Engineer: The target is an ABM domain-containing protein from Myxococcota, possibly just one domain of it, and the binder is a nanobody.

Target sequence: MANMVIAVYRPREGHEARLLEVVREHVPALRRLGLATARPPVVLRAKDGSLLEIFEWVSAEAVEKAHHHPEVQKLWARFEEVCEWTPLGALEEAKVPFSHFDLVEF

Starting nanobody: EVKLVESGGGLVQPGGSLRLSCAASGSTSNIYEMGWYRQTPGKQRDLVADISIRGGTYYGDSVKGRFTISRDNTKNTVYLQMNSLKPEDTAVYYCYGARPFGRDYWGQGTQVTVSS

Predicted starting complex, target first:
Amino acid sequence: MANMVIAVYRPREGHEARLLEVVREHVPALRRLGLATARPPVVLRAKDGSLLEIFEWVSAEAVEKAHHHPEVQKLWARFEEVCEWTPLGALEEAKVPFSHFDLVEF
Amino acid sequence: EVKLVESGGGLVQPGGSLRLSCAASGSTSNIYEMGWYRQTPGKQRDLVADISIRGGTYYGDSVKGRFTISRDNTKNTVYLQMNSLKPEDTAVYYCYGARPFGRDYWGQGTQVTVSS
Repeated sequence: MANMVIAVYRPREGHEARLLEVVREHVPALRRLGLATARPPVVLRAKDGSLLEIFEWVSAEAVEKAHHHPEVQKLWARFEEVCEWTPLGALEEAKVPFSHFDLVEF
Repeated sequence: EVKLVESGGGLVQPGGSLRLSCAASGSTSNIYEMGWYRQTPGKQRDLVADISIRGGTYYGDSVKGRFTISRDNTKNTVYLQMNSLKPEDTAVYYCYGARPFGRDYWGQGTQVTVSS
């Protein structure tokens, strides 16, 4: 069964442009490998500079496959170099009912 | 699949200390985040503390300065040292873990009771 995920990336100081590069490549790579659906991802920028990536996995099995896939592991290691994964609830936007974000387009 | 098992809960007097442990087993090679939530009857689970595989920590305001989270990545085990315990810390404490972009795994919970 397909499912949506929201990932929050807080860029390390000085790595903001590198993070954008990795995000640009992320869902296209997962889709090429048959792991993400054809649904376009939504990428947003929060006030603190964090990026949110909202995308759809094809299934729970796809998530498991991604964790064991060498190409995906390499891609996700690049995320770890340039950002921290943080809880959605840590964003100021998570504290109000009508949050606004900037859209990031590639 | 990942299984999380909590231990170390119990009854303790106010001002006392308790140490919780949570061991992850199964497909544990890339659990990025591990941590603890707590819940009292009729309320939502509250974040107590979490720690990433890289050692970044976060604490809820009500426990900051009194609780310490730590992690042994070789054992896939997270610990919560709880000092200066108060009656309001009484709750069921749930361990959780998450892999990057994956779903959360939750333990069954362990009861902590702070009572004179």

How does this design sit?

Analyst: Every structure and binding outcome here is a computed prediction, with no measured affinity behind it. Numbering runs sequentially along each chain, without an antibody scheme.

In CDR3, the nanobody's F101 sits in a largely aromatic pocket formed by target A7, Y9, H26, F55, W57, W76, F79 and W85, and makes a backbone hydrogen bond to W57. Beside it, P100 and R99 meet the target helix bearing E64 and H67. Y32 in CDR1 and R54 in CDR2 face an acidic patch around target E80 and E84. Each step makes substitutions in the baseline, the best nanobody so far, and is compared with it.

Engineer: The first step is I53V+F101Y. I53, in CDR2, has no stable contact, while F101 fills the pocket. What happens?

Analyst: Predicted binding is essentially unchanged, so the baseline stays. V53 makes no lasting contact either. Y101 keeps most of the packing and hydrogen-bonds to target Y9 and W85, but loses F79 and the bond to W57. The new bonds may only offset those losses and the cost of burying a hydroxyl.

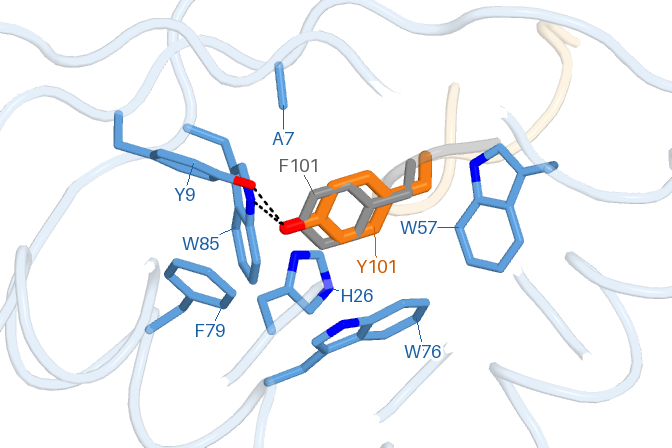
F101Y among target Y9, W57, F79 and W85, with the old side chain gray, the new one orange and target residues blue. Here and below, any dashes link polar atoms that lie close in one sampled model; the description keeps to bonds found in a majority of the models.

Engineer: What about R54Y+F101Y? Besides the pocket swap, this replaces an arginine that lies against target E80 and bonds to its backbone, close to the like-charged R12.

Analyst: That is a predicted loss. Y54 still touches and hydrogen-bonds to E80, and Y101 sits as before, but the nanobody's P100 loses target W76. Since F101Y looked neutral earlier, R54Y is the likelier cause; positive charge may suit this acidic patch despite R12.

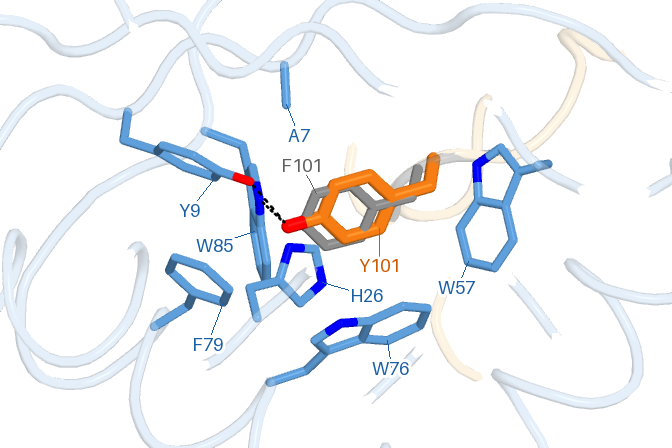
F101Y with target A7, Y9, H26, W76 and W85.

Engineer: Next is Y32K+F101V. Y32 hydrogen-bonds to target E84 and rests on W85, and F101 is the pocket ring.

Analyst: Predicted binding is far weaker, and no reliable bound arrangement emerges. Valine is probably too small for the pocket, and lysine lacks a flat face for W85, but their effects cannot be separated.

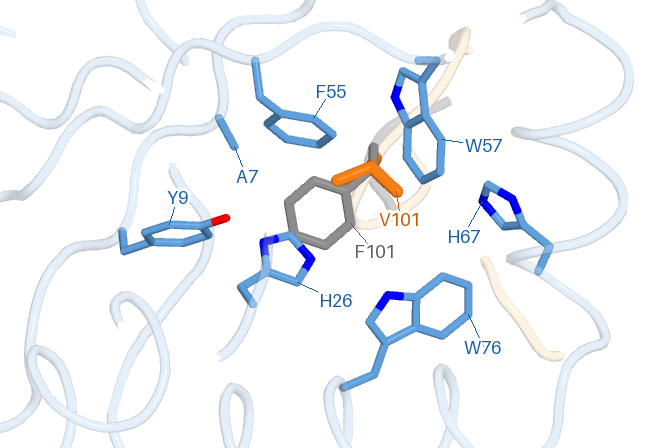
F101V with target A7, Y9, F55, W57 and W76.

Engineer: And Y32F+R99V? Y32 has its bond to target E84, while R99 forms a salt bridge with E64 and leans on H67.

Analyst: It scores below the baseline. F32 still meets W85 and V99 still meets H67, but the hydrogen bond and salt bridge are gone. Losing either polar link could explain the drop.

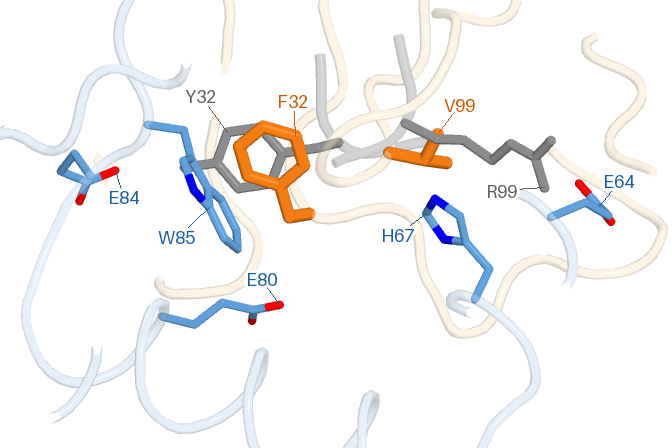
Y32F+R99V with target E64, H67, E84 and W85.

Engineer: F101Y+G102T pairs the pocket tyrosine with a change at G102, which only grazes target V63 and H67.

Analyst: The predicted effect is neutral, and neither is kept. T102 settles against H67, and Y101 again bonds to target Y9 and W85. The extra packing beside the pocket seems to add little.

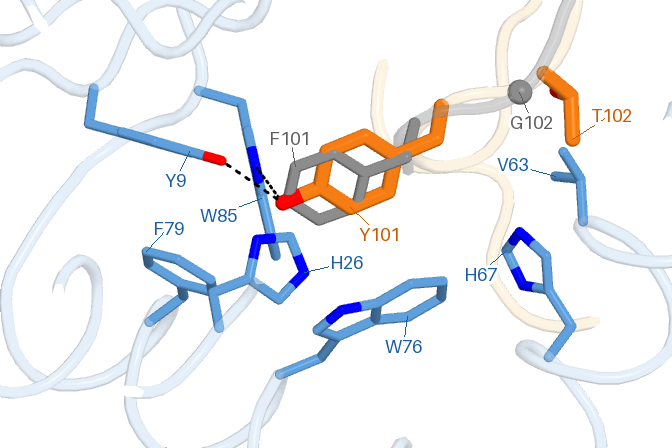
F101Y+G102T with target Y9, V63, H67 and W85.

Engineer: How does Y32F+D50E fare? Y32 contacts target E84 and W85, and D50 in CDR2 just brushes P87.

Analyst: The predicted effect is negative. E50 reaches P87 and F32 lies against E80 and W85, but the E84 bond disappears, and the nanobody's F101 loses target F79. The missing hydroxyl is a plausible cause, though D50E may contribute.

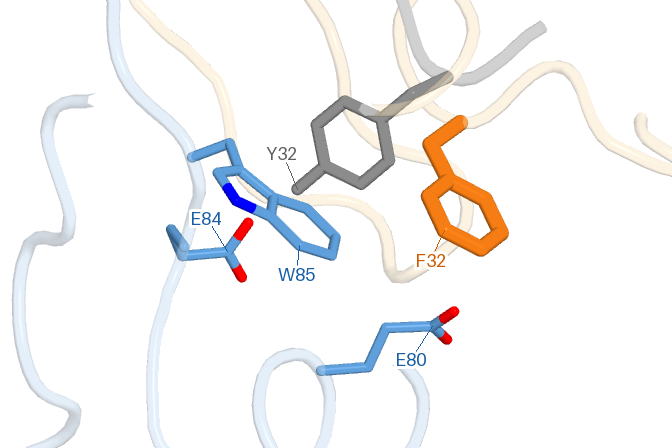
Y32F with target E80, E84 and W85.

Engineer: Then R99H+F101Y, changing the pocket ring and the arginine that contacts target E64 and H67.

Analyst: Predicted binding is weaker. H99 loses the salt bridge and hardly reaches H67, while Y101 makes its usual contacts. With F101Y apparently tolerated, the shorter, mostly uncharged histidine is the likely problem.

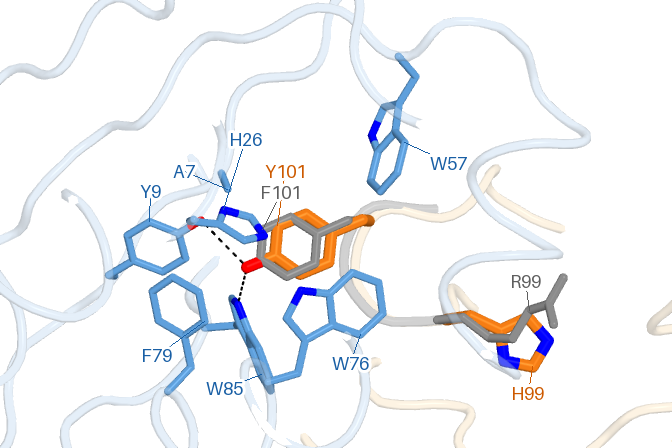
R99H+F101Y with target Y9, H26, W57, W76 and W85.

Engineer: F101P+D104P puts prolines into CDR3, replacing the pocket ring and D104, which has no persistent target contact.

Analyst: The result is a large predicted loss, with no trustworthy placement of the nanobody. Proline cannot fill the space as phenylalanine does, and either substitution could distort the loop by restricting its backbone.

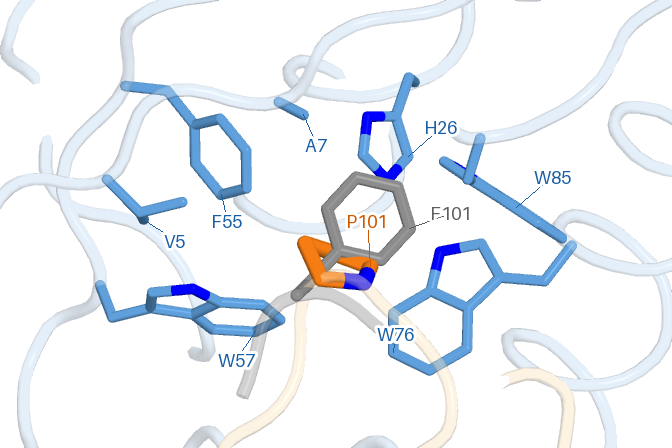
F101P with target V5, A7, F55, W57, W76 and W85.

Engineer: What of F101Y+G102E, at the pocket ring and the glycine skimming target V63 and H67?

Analyst: It scores about level with the baseline, which stays. Y101 repeats its bonds, E102 touches V63, and the nanobody's Y58 gains a hydrogen bond to target R10. E102 also approaches the like-charged E64, which may cancel any benefit.

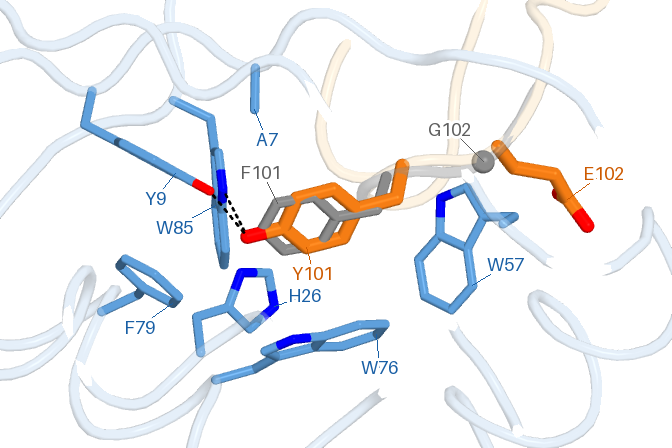
F101Y+G102E with target A7, Y9, H26, W76 and W85.

Engineer: Now R99N+P100L. R99 bridges to target E64; P100 makes a backbone hydrogen bond to H67 and fits against W76 and W85.

Analyst: This scores below the baseline. L100 preserves those contacts and N99 touches H67, but the salt bridge goes, and the nanobody's F101 loses target F79. Each replacement of R99 has broken that bridge and accompanied a loss, which suggests it matters.

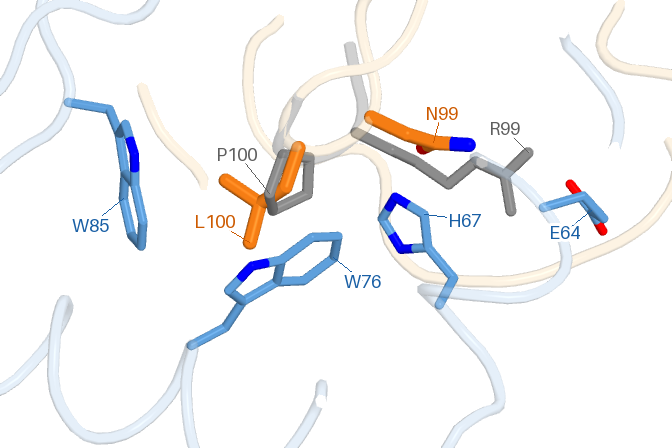
R99N+P100L with target E64, H67, W76 and W85.

Engineer: R54D+F101M reverses the charge of the residue touching target E80 and swaps the pocket ring for a flexible chain.

Analyst: Predicted binding is much weaker, and the docking is too uncertain to read contacts from. Aspartate could be repelled by the acidic patch, and methionine may fit the aromatic walls poorly. Either or both could be responsible.

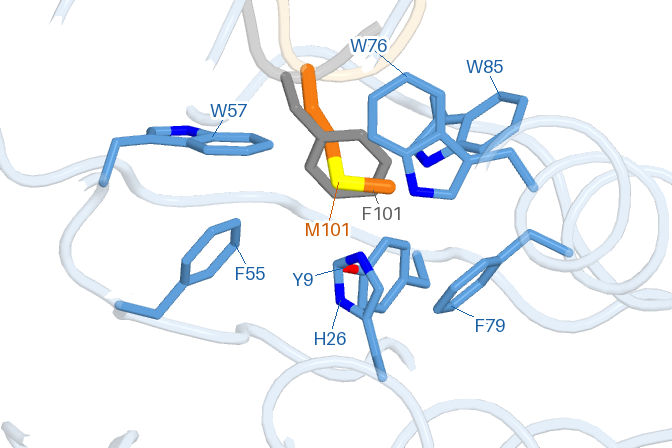
F101M with target Y9, F55, W57, W76 and W85.

Engineer: What about Y32I+R54I? Y32 bonds to target E84, and R54 to the backbone of E80.

Analyst: The predicted effect is strongly negative, again without a dependable pose. Isoleucine side chains cannot form those hydrogen bonds. Since F101 is retained, the pocket alone appears insufficient to hold the complex.

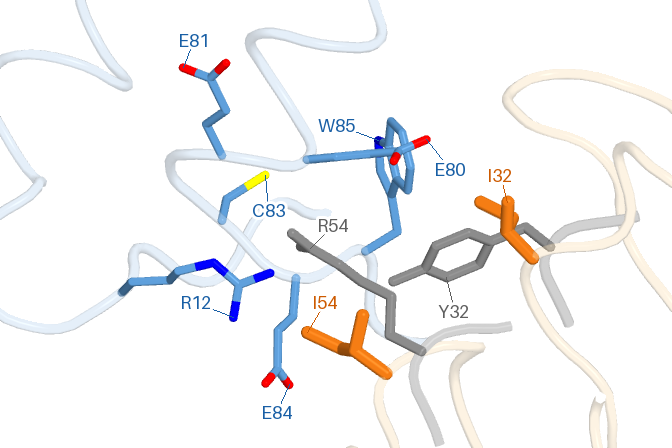
Y32I+R54I with target R12, E80, E81, E84 and W85.

Engineer: Next comes S52R+I53R in CDR2. S52 scarcely reaches target E84, and I53 has no stable partner.

Analyst: That gives a predicted gain and becomes the baseline. R52 hydrogen-bonds to the backbone of target W85, and R53 forms a salt bridge with E80. The nanobody's Y32 also gains E80, while F101 loses target F79. Long, positive side chains probably suit this acidic surface, though the credit cannot be divided.

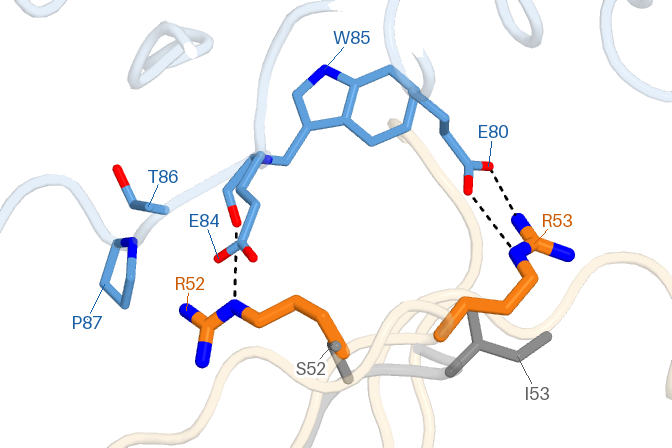
S52R+I53R with target E80, E84, W85, T86 and P87.

Engineer: On that baseline, what does E33I+G56S do? E33 in CDR1 has no steady contact, and G56 in CDR2 only brushes target E84.

Analyst: Predicted binding is stronger, so both carry forward. S56 hydrogen-bonds to E84, while I33 makes no lasting contact. The small hydroxyl may supply the gain, but removing a negative charge from a binder facing glutamates could also help.

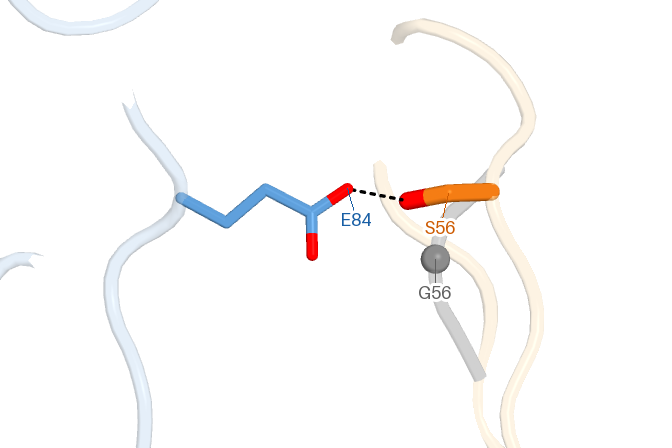
G56S with target E84.

Engineer: Then Y32F+S56H. In this baseline Y32 lies against target E80 and W85 and bonds to the W85 backbone, and S56 bonds to E84.

Analyst: It is a predicted loss. H56 touches E84 and bonds to both it and target R12, but the nanobody's R52 loses its packing against E84. F32 keeps its packing without the backbone bond. Histidine may crowd R52, and the missing hydroxyl is again suspect, although Y32F always comes with another substitution.

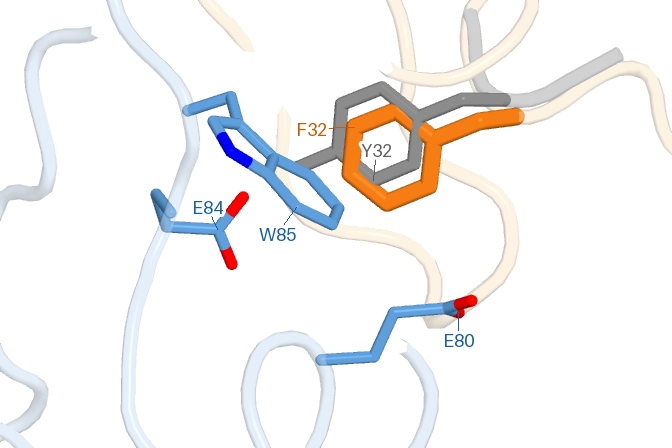
Y32F with target E80, E84 and W85.

Engineer: How about I31L+Y58N? I31 in CDR1 has no regular contact, while Y58 in CDR2 now hydrogen-bonds to target E84.

Analyst: The pair scores above the baseline and replaces it. Neither L31 nor N58 makes a stable target contact, and the Y58 bond is lost, so the contacts do not explain this gain.

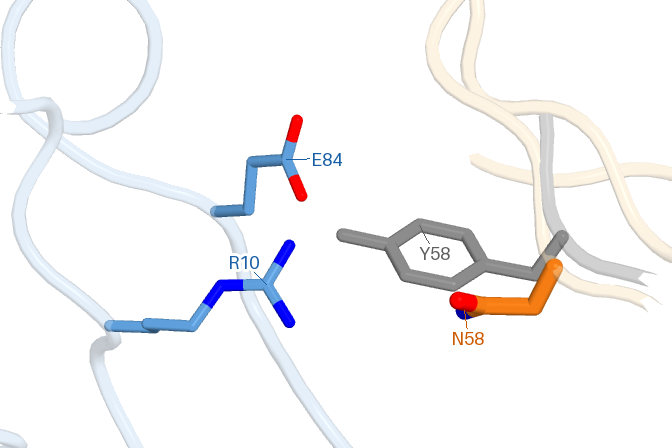
Y58N with target R10 and E84.

Engineer: Next is R53M+P100L. R53 lies along target E80 and forms a salt bridge with it; P100 contacts H67, W76 and W85.

Analyst: Predicted binding is weaker. M53 loses contact with the target. L100 keeps both tryptophans and the backbone bond to H67, but stops packing against that histidine. The lost salt bridge is a likely cost, and giving up proline's rigidity may be another.

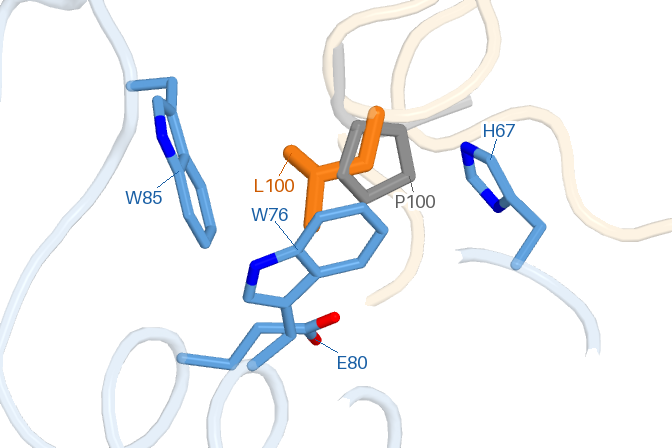
P100L with target H67, W76, E80 and W85.

Engineer: And R53K+F101L? These replace the arginine paired with target E80 and the ring in the pocket.

Analyst: The design scores far below the baseline. K53 retains the charge but has no steady hold on E80. L101 keeps target A7, W76 and W85 while losing Y9, H26, F55 and W57. An underfilled pocket and a missing salt bridge probably both count.

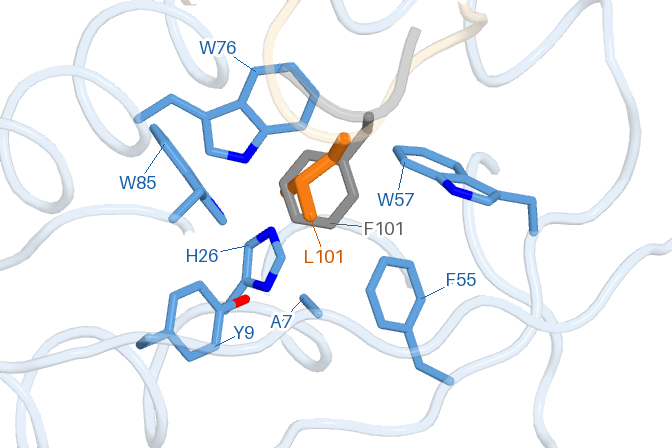
F101L with target A7, Y9, H26, F55, W57, W76 and W85.

Engineer: What about R54H+F101I? R54 now rests against target R12 and still bonds to the E80 backbone, and F101 spans the pocket.

Analyst: The predicted effect is a large loss. H54 trades those contacts for packing and a hydrogen bond with E84. I101 touches target V5, F55, W76 and W85 but misses A7, Y9, H26 and W57. A branched chain seems a poor stand-in for the ring, though R54H may share the cost.

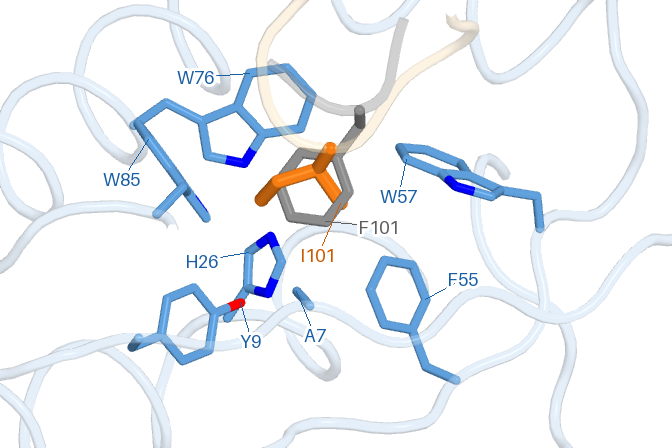
F101I with target A7, Y9, H26, F55, W57, W76 and W85.

Engineer: Which design comes out best overall?

Analyst: The one carrying I31L+E33I+S52R+I53R+G56S+Y58N. Its predicted binding is far stronger than the starting design's, and its interface is modelled with confidence, including a salt bridge from its R52 to target E84.

Final nanobody: EVKLVESGGGLVQPGGSLRLSCAASGSTSNLYIMGWYRQTPGKQRDLVADIRRRGSTNYGDSVKGRFTISRDNTKNTVYLQMNSLKPEDTAVYYCYGARPFGRDYWGQGTQVTVSS

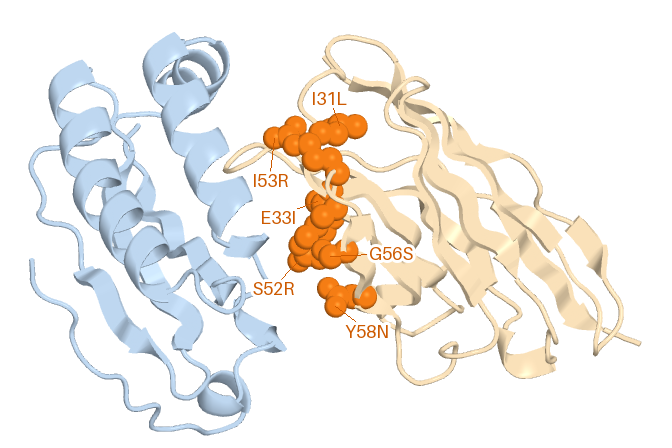
The whole final complex, with the target pale blue, the binder pale orange and side chains that differ from the start as orange spheres.

Engineer: So what does this target want from a binder?

Analyst: The predictions favor an aromatic ring at binder position 101, filling the pocket lined by target Y9, F55, W57, W76 and W85. Phenylalanine serves, and tyrosine appears tolerated without improving on it. At the rim, they favor binder P100 against the tryptophans and R99 reaching target E64.

Around target E80, E84 and W85, they favor positive charge and hydrogen-bond donors on the binder: arginines at 52, 53 and 54, serine at 56, and tyrosine at 32 with its hydroxyl. Binder L31, I33 and N58 belong to the best design without a clear contact role.

They argue against nonaromatic residues at 101, replacing the arginines at 53, 54 or 99, and removing the hydroxyl at 32. Extra contacts at 102 bring no evident benefit. Because the substitutions come in pairs, these preferences for individual positions remain inferences.